# Editing a nanobody against a Pedobacter VRR-NUC protein

The target is a VRR-NUC domain-containing protein from Pedobacter.

Target sequence: MPLEQPLTFTSEAAMQAAVFQYFWNNHPVTRRRIFHVPNGGSRNKIEAVQLRAQGVVKGITDLICLGDKGFFAIELKVNGGVVSTEQKEIHSLWRSLGHKVYVCWSYEETVEVINKEFNLC

Starting nanobody, numbered sequentially along the chain: QVQLVESGGGLVQAGGSLRLSCAVSGRYADNLDMGWFRQAPGKEREFVAGIRWSGRRTYVADSAKGRFTISRDNAKNSVYLQMDSLKPEDTALYYCAADYDLAPDRFGREKKWDYWGQGTQVTVSS

Every structure and effect described here comes from computational prediction, not measurement.

## 1. R56S

The first mutant trades arginine for a small serine in the binder's CDR2 loop. The starting design has no reliable placement on the target, so R56 has no contacts to assign. R56S is predicted to bind about as well as the start. Its placement is still uncertain, and the starting sequence remains the working design.

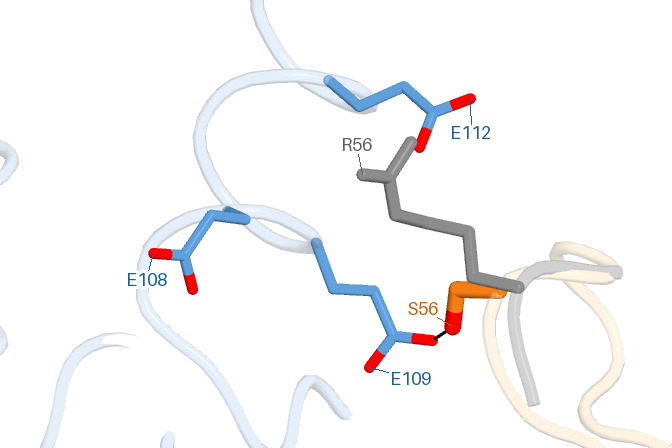
R56S near target E108, E109 and E112, with the old side chain in gray, the new one in orange and target residues in blue. In every panel, a dashed line is a polar contact in that particular model; the text counts only contacts that most of the models share.

## 2. Y100R+D101Y+A103I

Three edits give CDR3 a more positive charge and move its tyrosine along by one position. The old residues have no dependable contacts. Predicted affinity after these edits stands below that of the working design. With neither version convincingly docked, the structures cannot explain why.

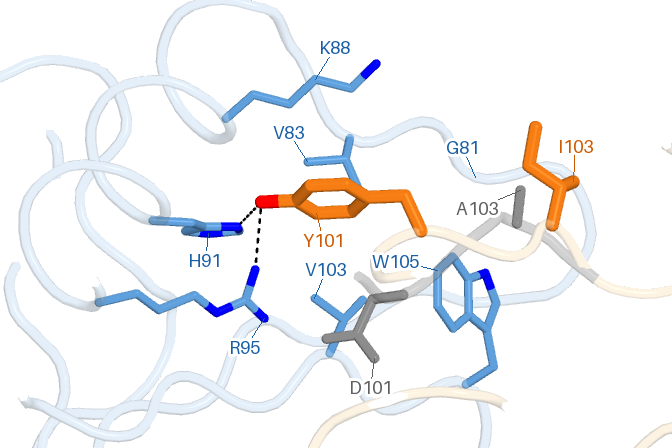
D101Y and A103I, with target residues including V83, K88, H91, R95 and W105.

## 3. D30S

In CDR1, an aspartate with no assignable partner becomes a neutral serine. The prediction for D30S is a setback. The negative charge may be useful, though there is no trustworthy pose to show how. D30 stays.

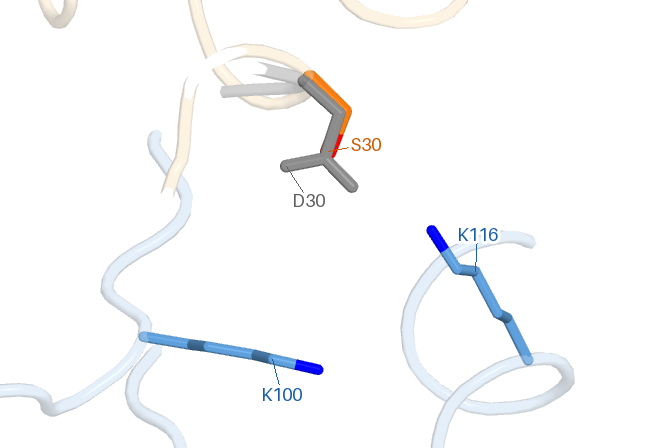
D30S beside target K100 and K116.

## 4. A103W

A small CDR3 alanine, its surroundings also uncertain, becomes a bulky tryptophan. Given A103W, modelled binding drops. The binder still has no settled position, so the cause is unclear, and the edit is discarded.

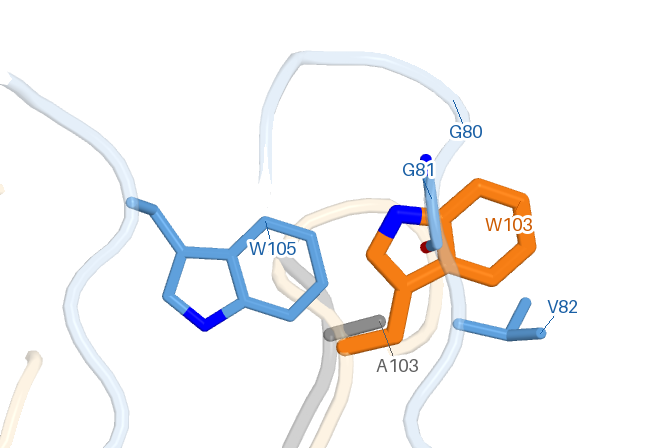
A103W with target G80, G81, V82 and W105.

## 5. Y28L

Leucine replaces a CDR1 tyrosine whose contacts are undefined. Following Y28L, predicted affinity increases over the working design, and the edit is kept.

The binder now takes up a credible pose, with L28 resting against target R95, G98, H99 and K100, where a helix gives way to a loop. Leucine probably suits the hydrocarbon stems of that arginine and lysine better than the longer, hydroxyl-tipped tyrosine does.

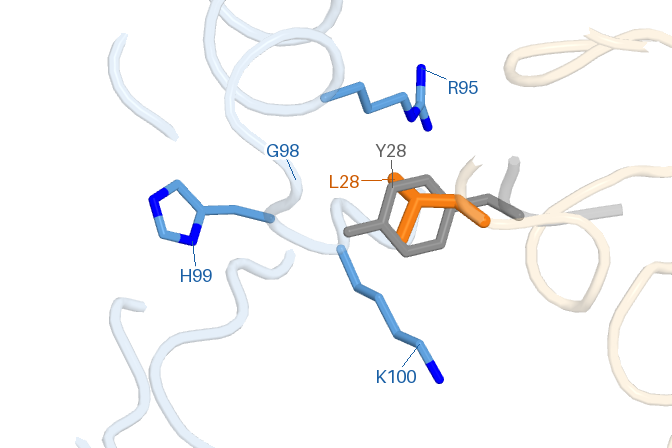
Y28L with target R95, G98, H99 and K100.

## 6. R27K+D30R+D101E

In CDR1, R27 lies against target G98 and D30 forms a salt bridge with target K100. In CDR3, D101 pairs with target R95 and touches target V103. With all three edited, predicted affinity falls sharply.

The defined pose disappears. D30R is a natural suspect, since it puts a positive charge next to a lysine and D30S was also unfavorable, but the other two edits may contribute.

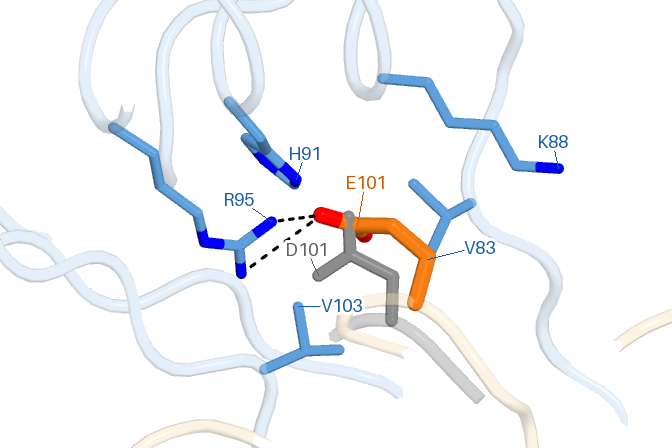
D101E among target V83, K88, H91, R95 and V103.

## 7. L28F

This edit puts an aromatic ring where the binder's L28 meets target R95, G98, H99 and K100. As a variant of the working design, L28F is predicted to be about equally effective, so leucine stays.

Phenylalanine touches the same four residues. Among small changes elsewhere, binder R27 gains a hydrogen bond to the target backbone while binder N31 loses one. Since a ring is tolerated, the original tyrosine's trouble may lie in its hydroxyl.

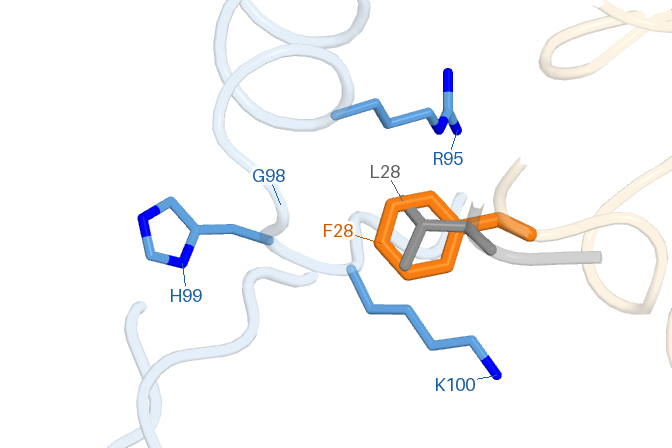
L28F with target R95, G98, H99 and K100.

## 8. L102I

L102 in CDR3 only grazes target W105, and here it becomes its isomer, isoleucine. Computed affinity after L102I stands roughly level with the working design. The new side chain makes the same faint contact, which likely leaves little for a change in branching to affect. The edit is not kept.

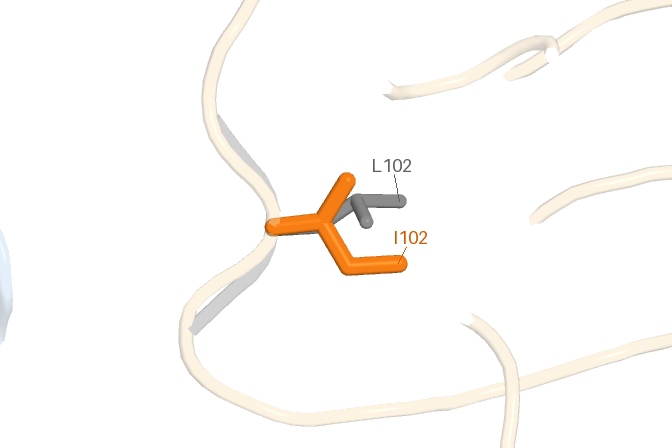
L102I, with no target residue near enough to draw.

## 9. W53V

W53 in CDR2 spans target Y102, on a strand, and target E109 and V113, on a helix. Valine is much smaller. The predicted verdict on W53V is an improvement, and it joins the working design.

V53 keeps only the Y102 contact, but its neighbors rearrange. Binder S54 gains a hydrogen bond to target E112, binder R57 takes over the E112 salt bridge from R56, and binder N31 meets target K100. Removing bulk seems to let the surrounding residues settle more favorably.

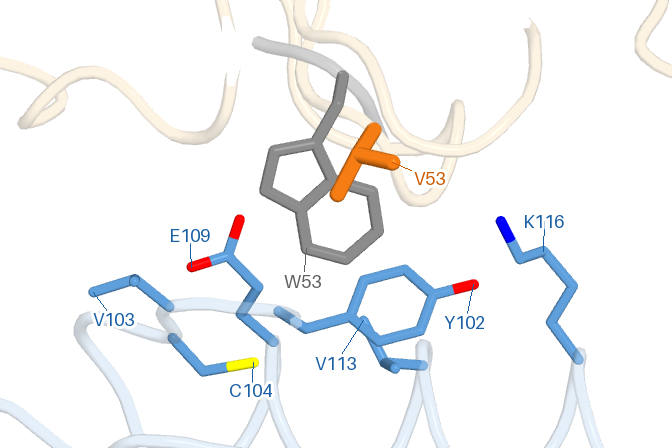
W53V with target residues including Y102, E109, V113 and K116.

## 10. N31T+D101Y+L102T

N31 in CDR1 touches target K100 and hydrogen-bonds to target R95 and the V101 backbone. In CDR3, D101 makes a salt bridge to target R95, touches target Y102 and V103, and bonds to the V103 backbone, while L102 skims target W105. Given these edits, predicted binding rises, and all three are carried forward.

Y101 lies against target V83, K88 and V103 and hydrogen-bonds to target H91 and R95. T31 sits on target K100 and Y102, and T102 remains peripheral. Tyrosine's mix of packing and polar bonding plausibly outweighs the lost salt bridge, although its share is not isolated. D101Y was also part of the unfavorable mutant 2, so context appears to matter.

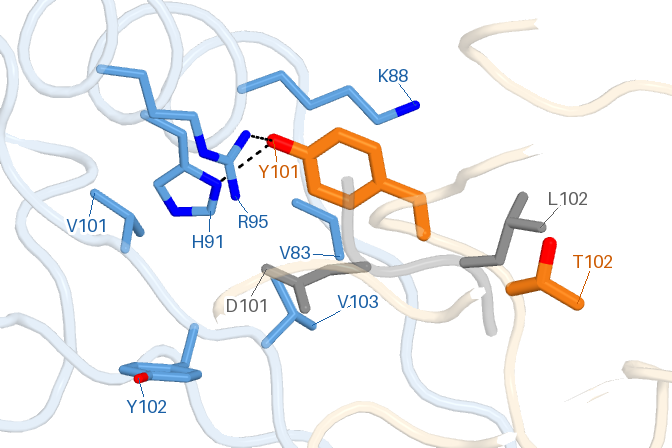
D101Y and L102T, with target residues including V83, K88, H91, R95 and V103.

## 11. S54Y+R56K

Both CDR2 residues contact target E112, with S54 also donating a hydrogen bond. Following S54Y+R56K, modelled affinity decreases steeply relative to the working design.

Y54 leaves E112 for target Y102, V113 and K116, and K56 finds no lasting partner. The backbone of binder D30 also loses its bond to target K116. Giving up both holds on E112 may cost more than the ring's new contacts return.

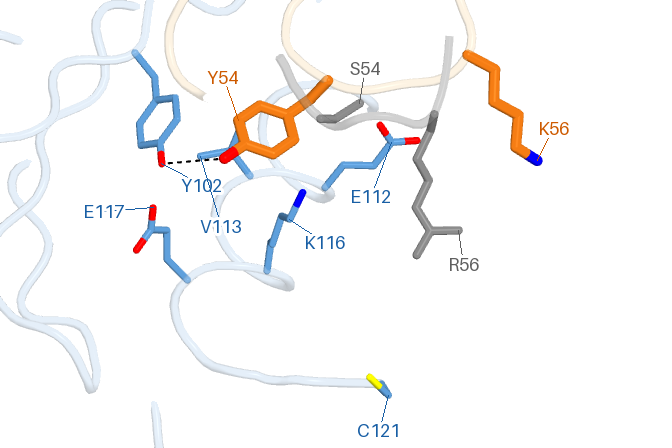
S54Y and R56K, with target residues including Y102, E112, V113 and K116.

## 12. L28F+T31F+V53W

Three binder positions turn aromatic. L28 currently touches target R95 and K100, and T31 touches target K100 and Y102. V53 meets target Y102 and E109, with its backbone bonded to target K116. With these edits, predicted affinity falls a long way.

Each ring touches more of the target, but the pose shifts, and binder D30 loses its links to target K100 and K116. The added bulk probably displaces the binder. L28F alone was neutral earlier, which points suspicion toward positions 31 and 53.

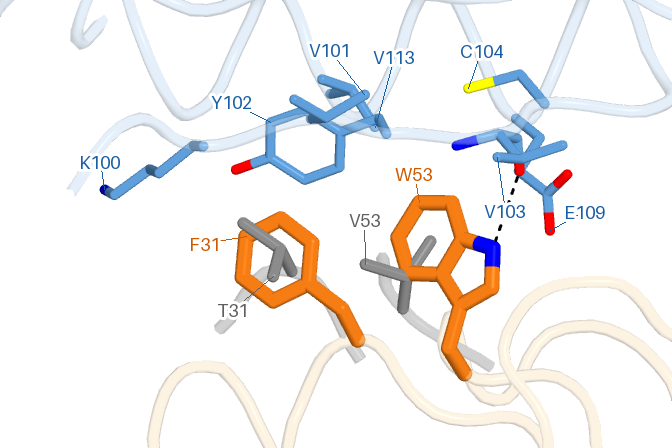
V53W and T31F, with target residues including K100, Y102, C104, E109 and V113.

## 13. L28I+D30R+R56G

Binder L28 leans on target R95 and K100, and binder R56 on target E112. Binder D30 pairs with target K100 and bonds through its backbone to target K116, though it sits near the acidic target E117. This variant is predicted to be a far weaker binder than the working design.

I28 retains only R95, G56 has no stable contact, and R30 brings its positive charge close to target K100. Repulsion there would fit the other losses seen on replacing D30, though reduced packing may add to it.

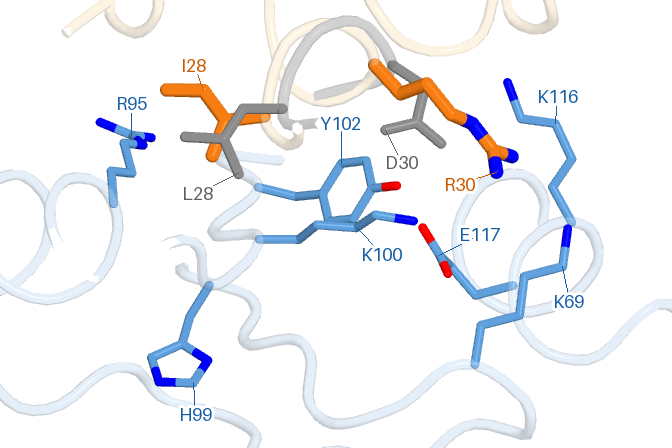
D30R and L28I, with target residues including R95, K100, K116 and E117.

## 14. R52L+R57M+Y101F

CDR2 arginines R52 and R57 form salt bridges with target E109 and E112, respectively. Binder Y101 hydrogen-bonds to target H91 and R95 alongside its ring contacts. Expected affinity after these edits stands far below that of the working design.

No reliable pose remains. The replacements remove two positive charges and a hydroxyl, suggesting that hydrophobic bulk cannot stand in for this set of polar interactions. Which loss matters most is unresolved.

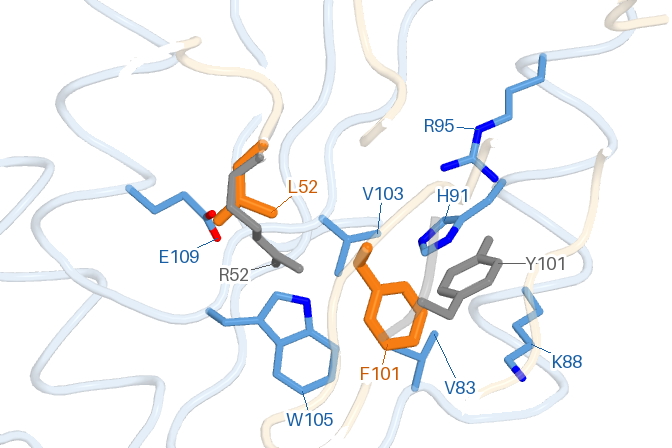
Y101F and R52L laid onto the earlier design's pose, with target residues including H91, R95, W105 and E109.

## 15. S54T+D105G

S54 in CDR2 touches and hydrogen-bonds to target E112, while D105 in CDR3 just brushes target N79. In sum, S54T+D105G is a predicted improvement, and both edits are kept.

T54 preserves the hydrogen bond and also reaches target V113, plausibly through its extra methyl group. Binder R52 gains a bond to the target V103 backbone, although two backbone bonds to target K116 go. G105 has no persistent contact, but could contribute by changing how the loop bends.

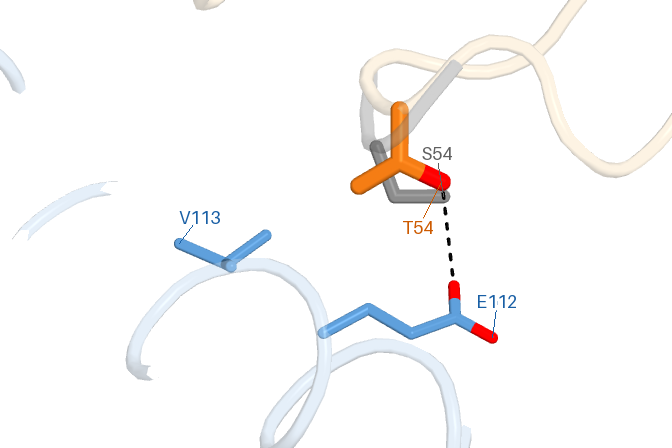
S54T beside target E112 and V113.

## 16. L28S+Y101N

Smaller polar residues replace binder L28, which rests on target R95 and K100, and binder Y101, which engages target V83, K88, H91, R95 and V103. Given L28S+Y101N, computed binding drops heavily.

The binder can no longer be placed with confidence. Both edits strip nonpolar surface from around target R95, which likely removes an important anchor.

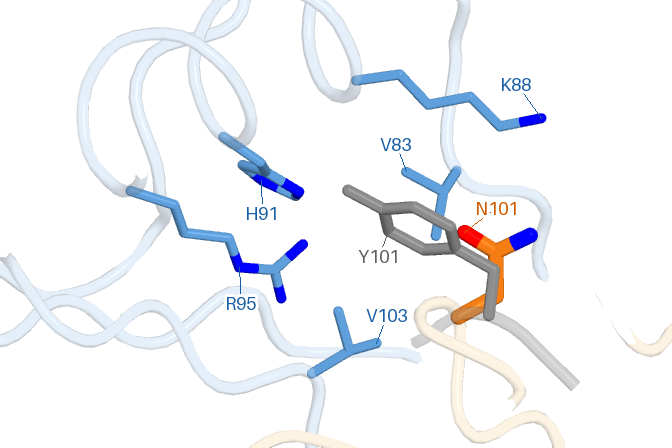
Y101N among target V83, K88, H91, R95 and V103.

## 17. V53L+R56L+D99G

In CDR2, V53 now only skims target E109 and V113, and R56 lies against target E112. D99 in CDR3 has no consistent target contact. Following these edits, predicted affinity increases, and all three enter the working design.

L53 reaches target Y102, and L56 covers target E109 and E112. Binder T54 picks up E109 while losing its E112 hydrogen bond and V113 contact, and G99 stays out of contact. Medium-sized leucines may fit well against the tyrosine ring and glutamate stems, though an effect of glycine on CDR3 cannot be separated out.

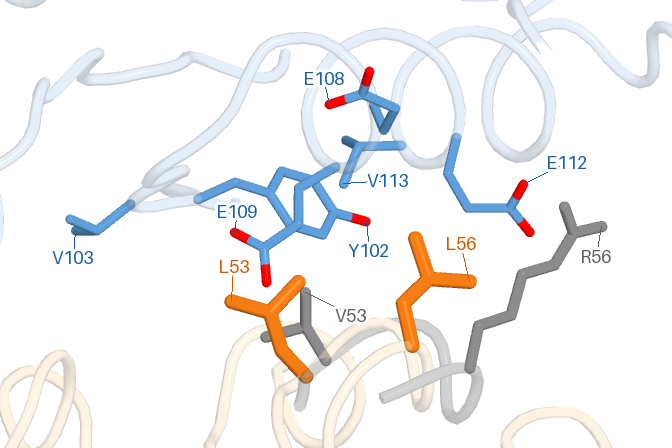
V53L and R56L, with target residues including Y102, E109, E112 and V113.

## 18. W113Y

The binder's W113, in CDR3, has no sustained contact with the target. With tyrosine in its place, predicted affinity holds about steady. Y113 does not engage the target either, which probably explains the indifference, and tryptophan stays.

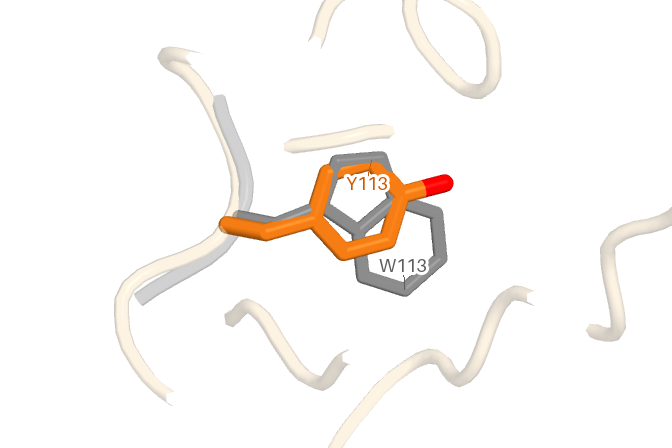
W113Y, with no target residue close enough to show.

## What this target wants from a binder

The best design is mutant 17, which is predicted to bind far better than the start and has a confidently modelled interface. Relative to the starting sequence, it carries Y28L+N31T+W53L+S54T+R56L+D99G+D101Y+L102T+D105G.

Final sequence: QVQLVESGGGLVQAGGSLRLSCAVSGRLADTLDMGWFRQAPGKEREFVAGIRLTGLRTYVADSAKGRFTISRDNAKNSVYLQMDSLKPEDTALYYCAAGYYTAPGRFGREKKWDYWGQGTQVTVSS

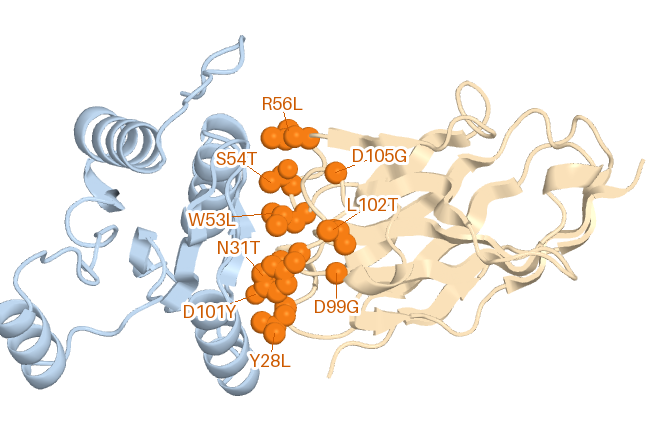
The final complex, with the target in pale blue, the binder in pale orange and side chains that differ from the start as orange spheres.

Around target R95 and K100, the predictions favor a nonpolar side chain at binder position 28, where leucine and phenylalanine perform similarly. They also favor aspartate at 30, which ends up paired with target K100 and K116. Binder T31 lies along the adjoining strand, and tyrosine at binder position 101 supplies both ring packing and hydrogen bonds to target H91 and R95.

Along the helix bearing target E109 and E112, the favored binder keeps R52 for a salt bridge and uses modest side chains for packing: L53, T54 and L56. Most of these preferences come from combined edits, so individual credit is tentative.

The predictions argue against a positive charge at binder position 30, large aromatics at 31, 53 and 54, shrinking 28 and 101 together, and stripping the polar groups from 52, 57 and 101 at once. Conservative swaps at 102 and 113 change little. Extra contacts from a bulky residue appear to be a poor trade when they cost its neighbors their salt bridges and hydrogen bonds.